The target is a two-component system histidine kinase from Halanaerobium, possibly just one domain.

Target (residues unprefixed): MKNQMINKLKNNIEIVEEKLKNYDPEQSNEIKQKNLNIIASALKTIYSYIEVSMGINDREVENIKIKYRNLDHQYKKLKKKLDNAPDDTKKNYLT

Starting antibody Fv (heavy H: and light L:, each numbered sequentially): VH: QVQLVQSGAEVRKPGASVKVSCKASGDTLNYYRVSWVRQAPGQGLEWMGGIVIIFDFINYAQAFQGRVTITANESTSTAYMELSSLRSEDTAIYYCARALRFSYGLAYWGAGTLVTVSS VL: DIQMTQSPSTLSASIGDRVTITCRASEGISNYLAWYQQKPGKAPKLLIYKASTLQSGAPSRFSGSGSGTDFTLTISSLQPDDFATYYCQQPYNNTFTFGGGTKLEIK

Predicted structure:
């Protein structure tokens, strides 16, 4: 496995974890959507690593699969909440 | 709907090289495995090699090792296959194909690029 | 590279027949096996992946079974649209070899 692939994997895991940790539900829908798009792209990169690694070093790959599933689940919960939220214009009206 | 667009038909003399390109319409190839598969007239499918572009992770079929070069440009989301030292037996349709995420099958295929090698 | 052996190379059958095509891998590939249908002049079409999962849009009369080294594609009741060439393919450990193909012809 190339060191460049492992560095990309680690960087993208860090991006997802940092964005999820710092996710602010009180920010505008536009900012939330931008952050979720960054998370989604990083999750695609993590998945690509899993695809390349299948059939090789099963223990390490299984640990990464577990981490991916957890992070993807967190992302999907936030995305569902945002997709169902009133838009920013409607929020301003109600104040 | 994802469609793979390949470069046009090529005619080459024996000993030359040919390079075929593959690009997805509307979506990026970067995160997916892209394979190159050829089919000579009246013959079966022959996997040549593949790439996962985002990782520059390249594998070749043993039969093509040393003659095939697979590359990509991540910024344009384009995959390339170059076959060198061409022979008449290399006359074939050359396909690019993309797997789906969580799928180990090649779900999207280009229309193919005819490469004709004749003296 | 993992070698894939398909049998038979040619199969003659009638509409309504139950048809079985086999594929054998030279080493264990778990369930990493795909089946494709190809008609003349067309690119192959993915039919089944992970040995037994039917691709979206594929007819339910197609089914796949097997794991390890021995795999089977079954058409439960052959239709006119099913006369084509079928290929198995394995994407195990980053090599993606195809079987030699099975041409399914009208009897």
């Amino acid at each position: 496995m190339k060191n460049q692939m492992i560095n990309k994997l680690k960087n993208n895991i860090e991006i997802v974890e940092e964005k999820l940790k710092n996710y602010d539900p009180e920010q505008s829908n536009e900012i939330k959507q931008k952050n979720l798009n960054i998370i989604a792209s990083a999750l695609k990169t993590i998945y690509s690593y899993i695809e390349v690694s299948m059939g090789i070093n099963d223990r390490e790959v299984e640990n990464i699969k577990i981490k991916y599933r957890n992070l993807d689940h967190q992302y999907k919960k936030l995305k569902k909440k945002l997709d169902n939220a009133p838009d920013d214009t409607k929020k301003n009206y109600l104040t | 709907q994802v469609q793979l667009v390949q470069s046009g038909a090529e005619v080459r003399k024996p000993g030359a090289s040919v390079k075929v390109s593959c690009k997805a319409s509307g979506d990026t190839l970067n995160y997916y495995r892209v394979s190159w598969v050829r089919q000579a007239p009246g013959q079966g499918l022959e996997w040549m090699g593949g790439i996962v572009i985002i990782f520059d992770f390249i594998n070749y079929a043993q039969a093509f090792q040393g003659r095939v070069t697979i590359t990509a440009n991540e910024s344009t989301s384009t995959a390339y296959m170059e076959l060198s030292s061409l022979r008449s037996e290399d006359t074939a349709i050359y396909y690019c194909a993309r797997a789906l995420r969580f799928s180990y099958g090649l779900a999207y295929w280009g229309a193919g690029t005819l490469v004709t090698v004749s003296s | 590279d993992i070698q894939m052996t398909q049998s038979p190379s040619t199969l003659s059958a009638s509409i309504g027949d139950r048809v079985t095509i086999t594929c054998r891998a030279s080493e264990g590939i778990s369930n990493y096996l795909a089946w494709y249908q190809q008609k003349p002049g067309k690119a192959p079409k993915l039919l089944i992946y992970k040995a037994s999962t039917l691709q979206s849009g594929a007819p339910s009369r197609f089914s796949g079974s097997g794991s390890g080294t021995d795999f089977t594609l079954t058409i439960s009741s052959l239709q006119p649209d099913d006369f084509a060439t079928y290929y198995c393919q394995q994407p195990y450990n980053n090599t993606f070899t195809f079987g030699g193909g099975t041409k399914l012809e009208i009897k």

Every structure and binding outcome here is a computed prediction, and none comes from an assay.

## Design 1

Problem: H:I54 lies against target T45, its backbone hydrogen-bonding to K8, and H:Y104 touches M54. Is H:I54Q+H:Y104G predicted to bind worse than the start?

Solution: No, about the same, so we keep the start as the working design. Glutamine retains both contacts and adds a hydrogen bond to T45, while glycine only grazes E51 and M54. Gain and loss may cancel.

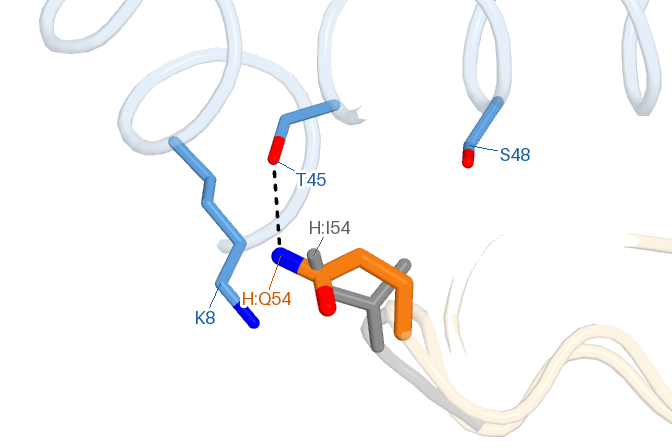
H:I54Q near K8, T45 and S48, with old side chains gray, new ones orange and target residues blue. In every panel, a dashed line is a polar contact in that particular model; the text goes by what most predictions agree on, which may be fewer bonds.

## Design 2

Problem: H:Y104 touches M54, L:P91 has no stable contact, and L:N94 hydrogen-bonds to the V52 backbone. What is the predicted effect of H:Y104P+L:P91L+L:N94I on binding?

Solution: Negative, and no reliable pose emerges. Isoleucine cannot make asparagine's hydrogen bond, and adding or removing proline may reshape either loop.

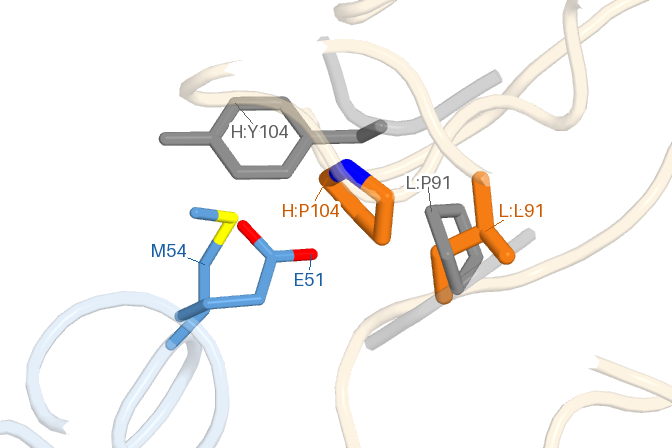
H:Y104P and L:P91L, with target E51 and M54.

## Design 3

Problem: H:Y31 hydrogen-bonds to S41, touches K44 and T45, and reaches S48 through its backbone. H:F55 rests against M5, K8, S48 and Y49. Is H:Y31N+H:F55D expected to bind more or less avidly?

Solution: Far less avidly, with its placement uncertain. Aspartate may put a charge against a partly hydrophobic surface, and asparagine may fall short of S41.

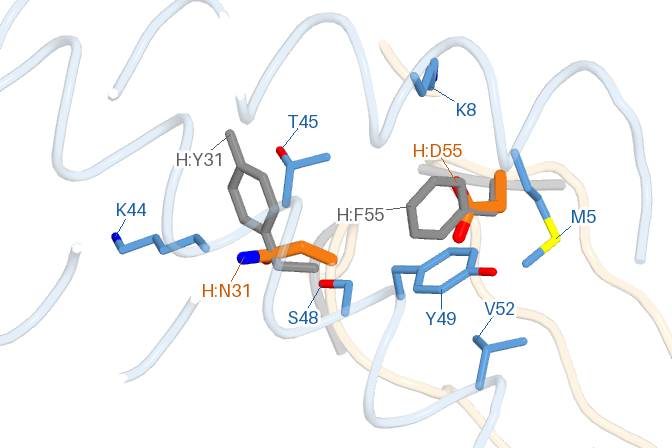
H:F55D and H:Y31N laid onto the earlier pose, near K44, T45, S48 and Y49.

## Design 4

Problem: H:F55 covers the patch around Y49, H:F57 touches M5 and V52, and H:F102 meets Y47 and Y68, its backbone bonding to Y47 and E51. Does H:F55Y+H:F57L+H:F102L help or harm predicted binding?

Solution: It harms it. The pose is unresolved, but the leucines plausibly cover less surface than the flat rings they replace.

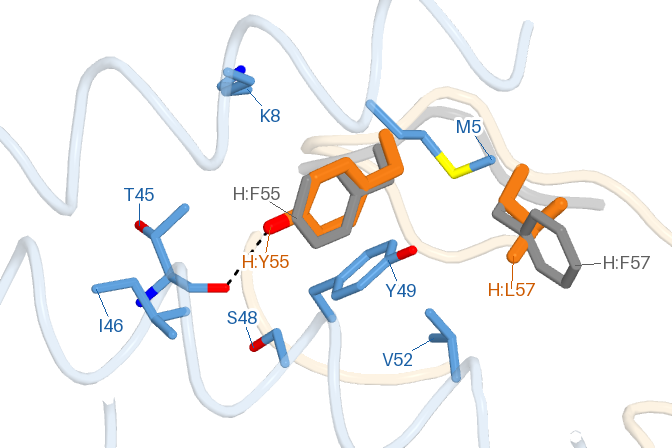
H:F55Y and H:F57L near M5, Y49 and V52.

## Design 5

Problem: H:F55 contacts M5, K8, S48 and Y49, and L:N94 bonds to the V52 backbone. Is H:F55L+L:N94Y positive, negative or null for computed affinity?

Solution: Strongly negative, most likely. Without a dependable structure we can only guess that tyrosine is too bulky to replace asparagine's short polar link.

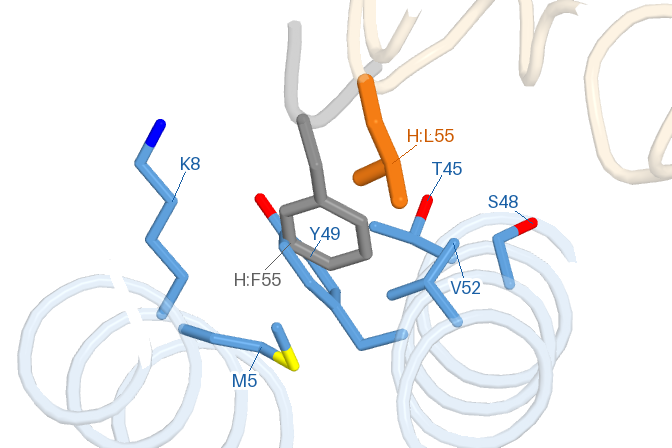
H:F55L near M5, K8, S48 and Y49.

## Design 6

Problem: H:Y31 engages S41, K44, T45 and S48, H:F57 touches M5 and V52, and H:L100 makes no lasting contact. Should we expect H:Y31Q+H:F57Y+H:L100G to bind worse?

Solution: No, it is predicted to bind better and becomes the working design. Glutamine hydrogen-bonds to both the side chain and backbone of S41, keeping K44 and S48. Tyrosine preserves the ring's contacts, and glycine makes none. H:Y104 gains E51, while H:R33 loses its bond to E51, H:I54 leaves T45 and H:F102 leaves Y68. Glutamine's polar fit or a more flexible CDR-H3 could explain the gain.

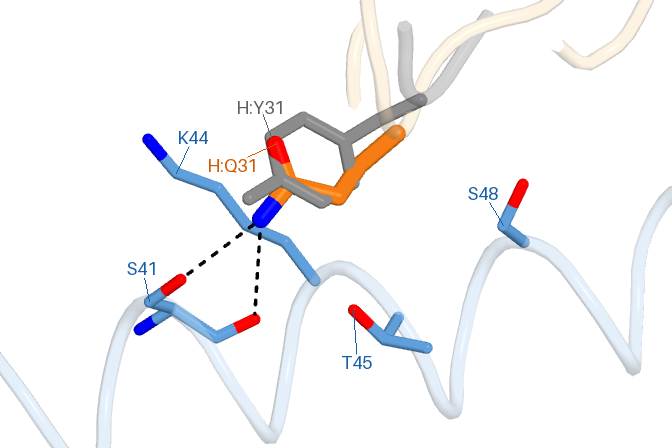
H:Y31Q near S41, K44, T45 and S48.

## Design 7

Problem: H:Q31 bonds to S41 and S48 and touches K44, which H:Y32 just brushes. H:Y57 lies on M5 and V52. What does H:Q31S+H:Y32W+H:Y57L do to modelled binding?

Solution: Negative, markedly so, and the pose is in doubt. Serine probably lacks glutamine's reach, tryptophan may crowd the loop, and leucine again removes the ring at H:57.

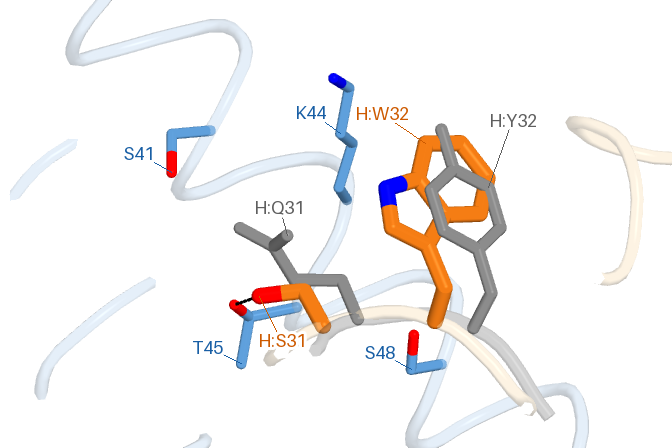
H:Q31S and H:Y32W near S41, K44 and S48.

## Design 8

Problem: The H:I54 backbone bonds to K8, H:F55 spans M5, K8, T45, S48 and Y49, and H:F102 leans on Y47. Is H:I54V+H:F55K+H:F102L predicted to bind less or more avidly?

Solution: Much less avidly. No trustworthy complex appears, but lysine would bring positive charge close to K8, and H:F102L again sacrifices an aromatic partner for Y47.

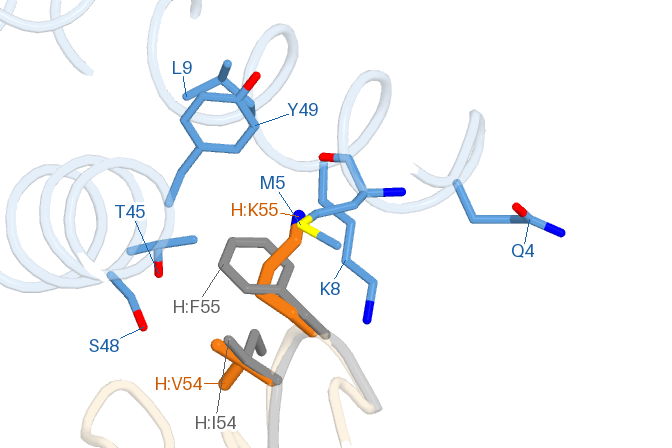
H:F55K and H:I54V laid onto the earlier pose, near M5, K8, T45 and Y49.

## Design 9

Problem: H:Y104 sits against E51 and M54, and L:N93 skims M54 and G55. Plainly, is H:Y104H+L:N93D expected to help or harm binding?

Solution: It harms it greatly, leaving the pose unsettled. Glycine was tolerated at H:104 in Design 1, so losing tyrosine seems an incomplete explanation. The new negative charge beside nonpolar M54 may contribute.

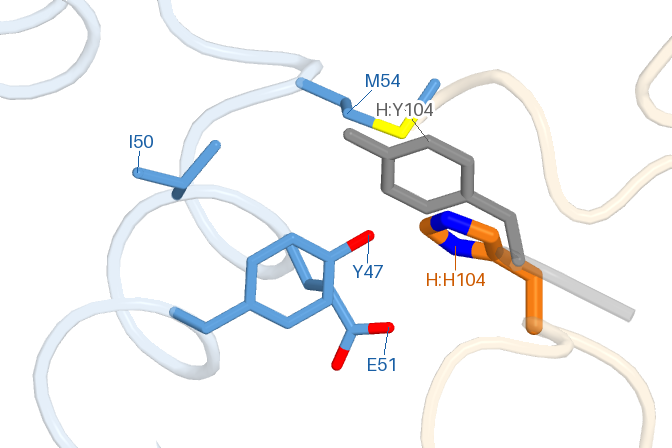
H:Y104H near Y47, I50, E51 and M54.

## Design 10

Problem: H:F102 touches Y47, and L:N93 lies at the fringe of M54 and G55. How would you rate H:F102Y+L:N93D for predicted affinity: positive, negative or null?

Solution: Very negative, most likely. Tyrosine keeps Y47 and hydrogen-bonds to Y68, and H:I54 regains T45. But aspartate finds no steady partner, L:Y92 leaves G55, L:N94 loses its V52 bond, and H:Q31 loses the S41 backbone. L:N93D, shared with Design 9, may dislodge the light-chain loop, though it is never tested alone.

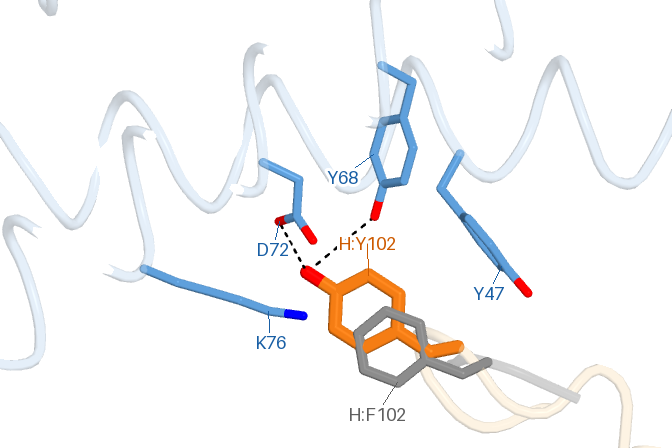
H:F102Y near Y47, Y68 and D72.

## Design 11

Problem: H:Y57 contacts M5 and V52, and H:R101 lies along K44. Is H:Y57W+H:R101M predicted to bind worse than the working design?

Solution: Yes, far worse, and its position cannot be pinned down. Tryptophan may be oversized here, and methionine gives up arginine's charge and side-chain hydrogen bonding.

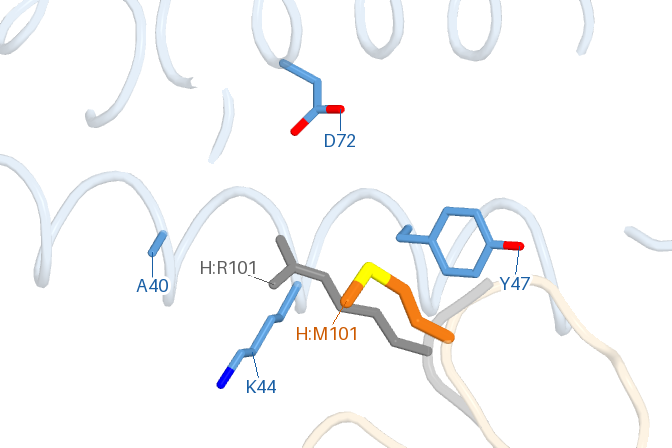
H:R101M laid onto the earlier pose, near K44, Y47 and D72.

## Design 12

Problem: H:Q31 engages S41, K44 and S48, while L:N94 touches V52 and bonds to its backbone. What effect on binding is computed for H:Q31T+L:N94W?

Solution: A large negative one, with no convincing pose. The pattern is familiar: a short residue at H:31 and a bulky one at L:94 probably both forfeit hydrogen bonds.

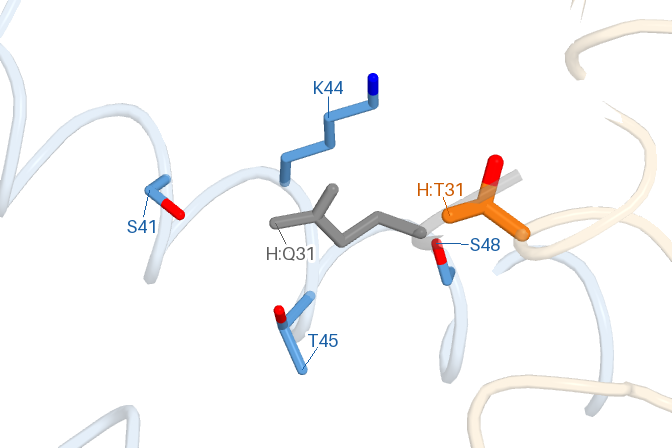
H:Q31T near S41, K44, T45 and S48.

## Design 13

Problem: H:V52 touches the target's V52, and H:F55 spreads over M5, K8, T45, S48 and Y49. Do you expect H:V52I+H:F55A to bind less or more avidly?

Solution: More avidly, by prediction, and it becomes the working design. The pose shifts. Isoleucine reaches S48, E51 and V52, while alanine keeps only S48 and Y49. H:Q31 gives up its bonds to S41 and S48 and joins H:Y32 against Y47, and H:R33 regains the E51 backbone. Perhaps a very small residue at H:55 lets the antibody reseat where larger replacements could not, with isoleucine filling in nearby.

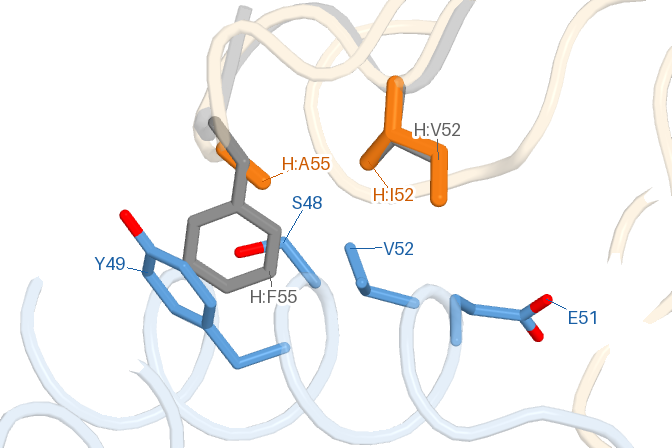
H:F55A and H:V52I near target S48, Y49, E51 and V52, with the old binder laid onto the new pose.

## Design 14

Problem: H:I54 now nestles against K44, T45 and S48, and H:G100 lightly brushes Y47 and E51. Does H:I54T+H:G100L help or harm in the prediction?

Solution: It harms binding severely. Threonine trades isoleucine's packing for a hydrogen bond to S48, and leucine adds no real contact. H:F102 and H:S103 gain bonds to E51, but H:Q31 loses K44, H:R101 its bond to Y68, and H:Y104 loses M54. The new hydrogen bonds apparently cannot repay the lost packing.

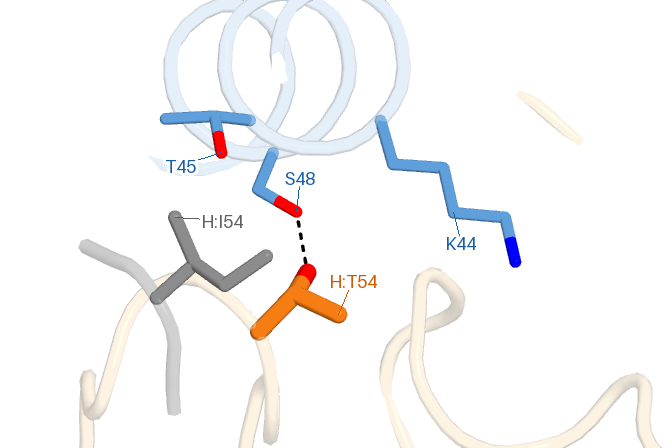
H:I54T near K44, T45 and S48.

## Design 15

Problem: H:Q31 touches K44 and Y47, H:G100 grazes Y47 and E51, and H:Y104 meets E51 and M54. Is H:Q31Y+H:G100L+H:Y104L positive, negative or null for expected affinity?

Solution: Deeply negative, most likely, and no clear pose is found. H:Q31Y and H:G100L restore starting residues that may no longer suit the shifted arrangement. H:G100L also appears in Design 14, hinting that the loop needs glycine's flexibility.

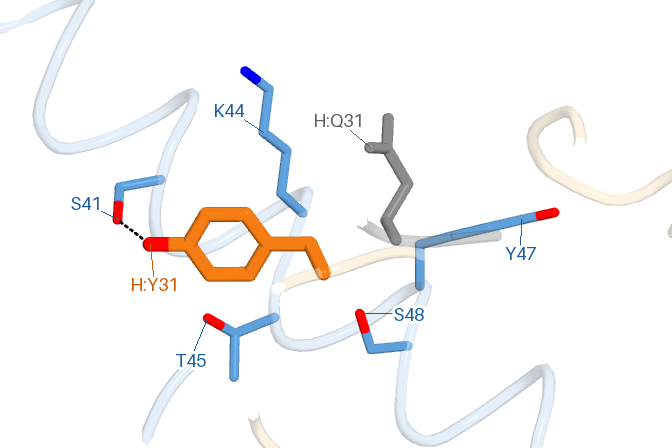
H:Q31Y near S41, K44, Y47 and S48.

## Design 16

Problem: Neither H:S103 nor H:L106 holds a steady contact with the target. Is H:S103E+H:L106R predicted to bind worse?

Solution: No, better, so both changes are kept. Glutamate settles against Y47, while arginine stays off the target. H:R33 now touches E51 and forms a salt bridge with it. H:R101 gains a backbone bond to E51 but loses Y47, its Y68 bond and its D72 salt bridge. The pair may reorganize CDR-H3 around E51, though their contributions cannot be separated.

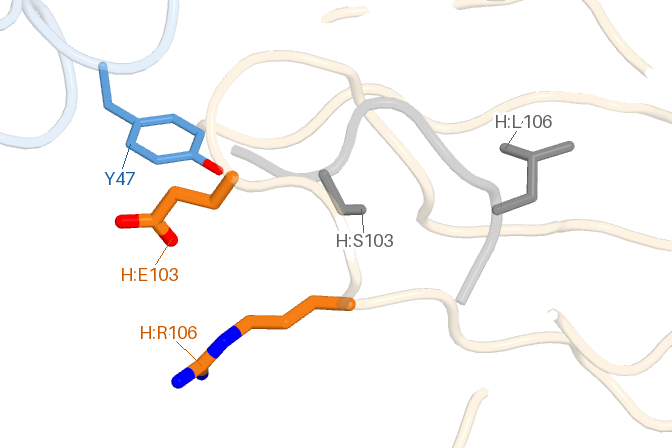
H:S103E and H:L106R, with target Y47.

## What the target wants

Design 16 is the overall best, with a confidently modelled interface and predicted binding far better than the start's. It carries H:Y31Q+H:V52I+H:F55A+H:F57Y+H:L100G+H:S103E+H:L106R.

Final sequence: VH: QVQLVQSGAEVRKPGASVKVSCKASGDTLNQYRVSWVRQAPGQGLEWMGGIIIIADYINYAQAFQGRVTITANESTSTAYMELSSLRSEDTAIYYCARAGRFEYGRAYWGAGTLVTVSS VL: DIQMTQSPSTLSASIGDRVTITCRASEGISNYLAWYQQKPGKAPKLLIYKASTLQSGAPSRFSGSGSGTDFTLTISSLQPDDFATYYCQQPYNNTFTFGGGTKLEIK

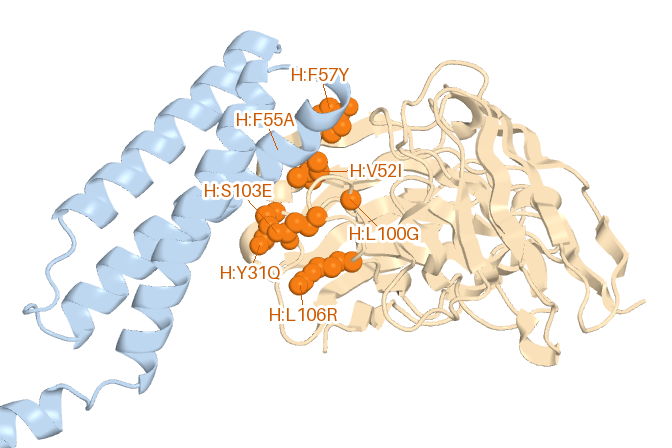
The final complex, with target pale blue, binder pale orange and changed side chains as orange spheres.

The predictions favor gripping the target's helical stretch from K44 to M54. Around Y47 they favor aromatic H:Y32 and H:F102, flanked by the long polar H:Q31 and H:E103, with H:F102 also reaching I50, K65 and Y68. E51 takes a positive partner, H:R33, and backbone hydrogen bonds from H:R101 and H:F102. The surface around S48 and V52 suits hydrophobic H:I52 and H:I54, a tiny H:A55 and a ring at H:Y57. H:R101 and L:Y32 cover M54, L:N94 bonds to the V52 backbone, and glycine appears to suit H:100.

The predictions disfavor short polar residues at H:31, charge at H:55, leucine at H:57 or H:102, restoring leucine at H:100, aspartate at L:93 and bulky hydrophobic residues at L:94. Every change is tested in company, so these preferences remain inferences.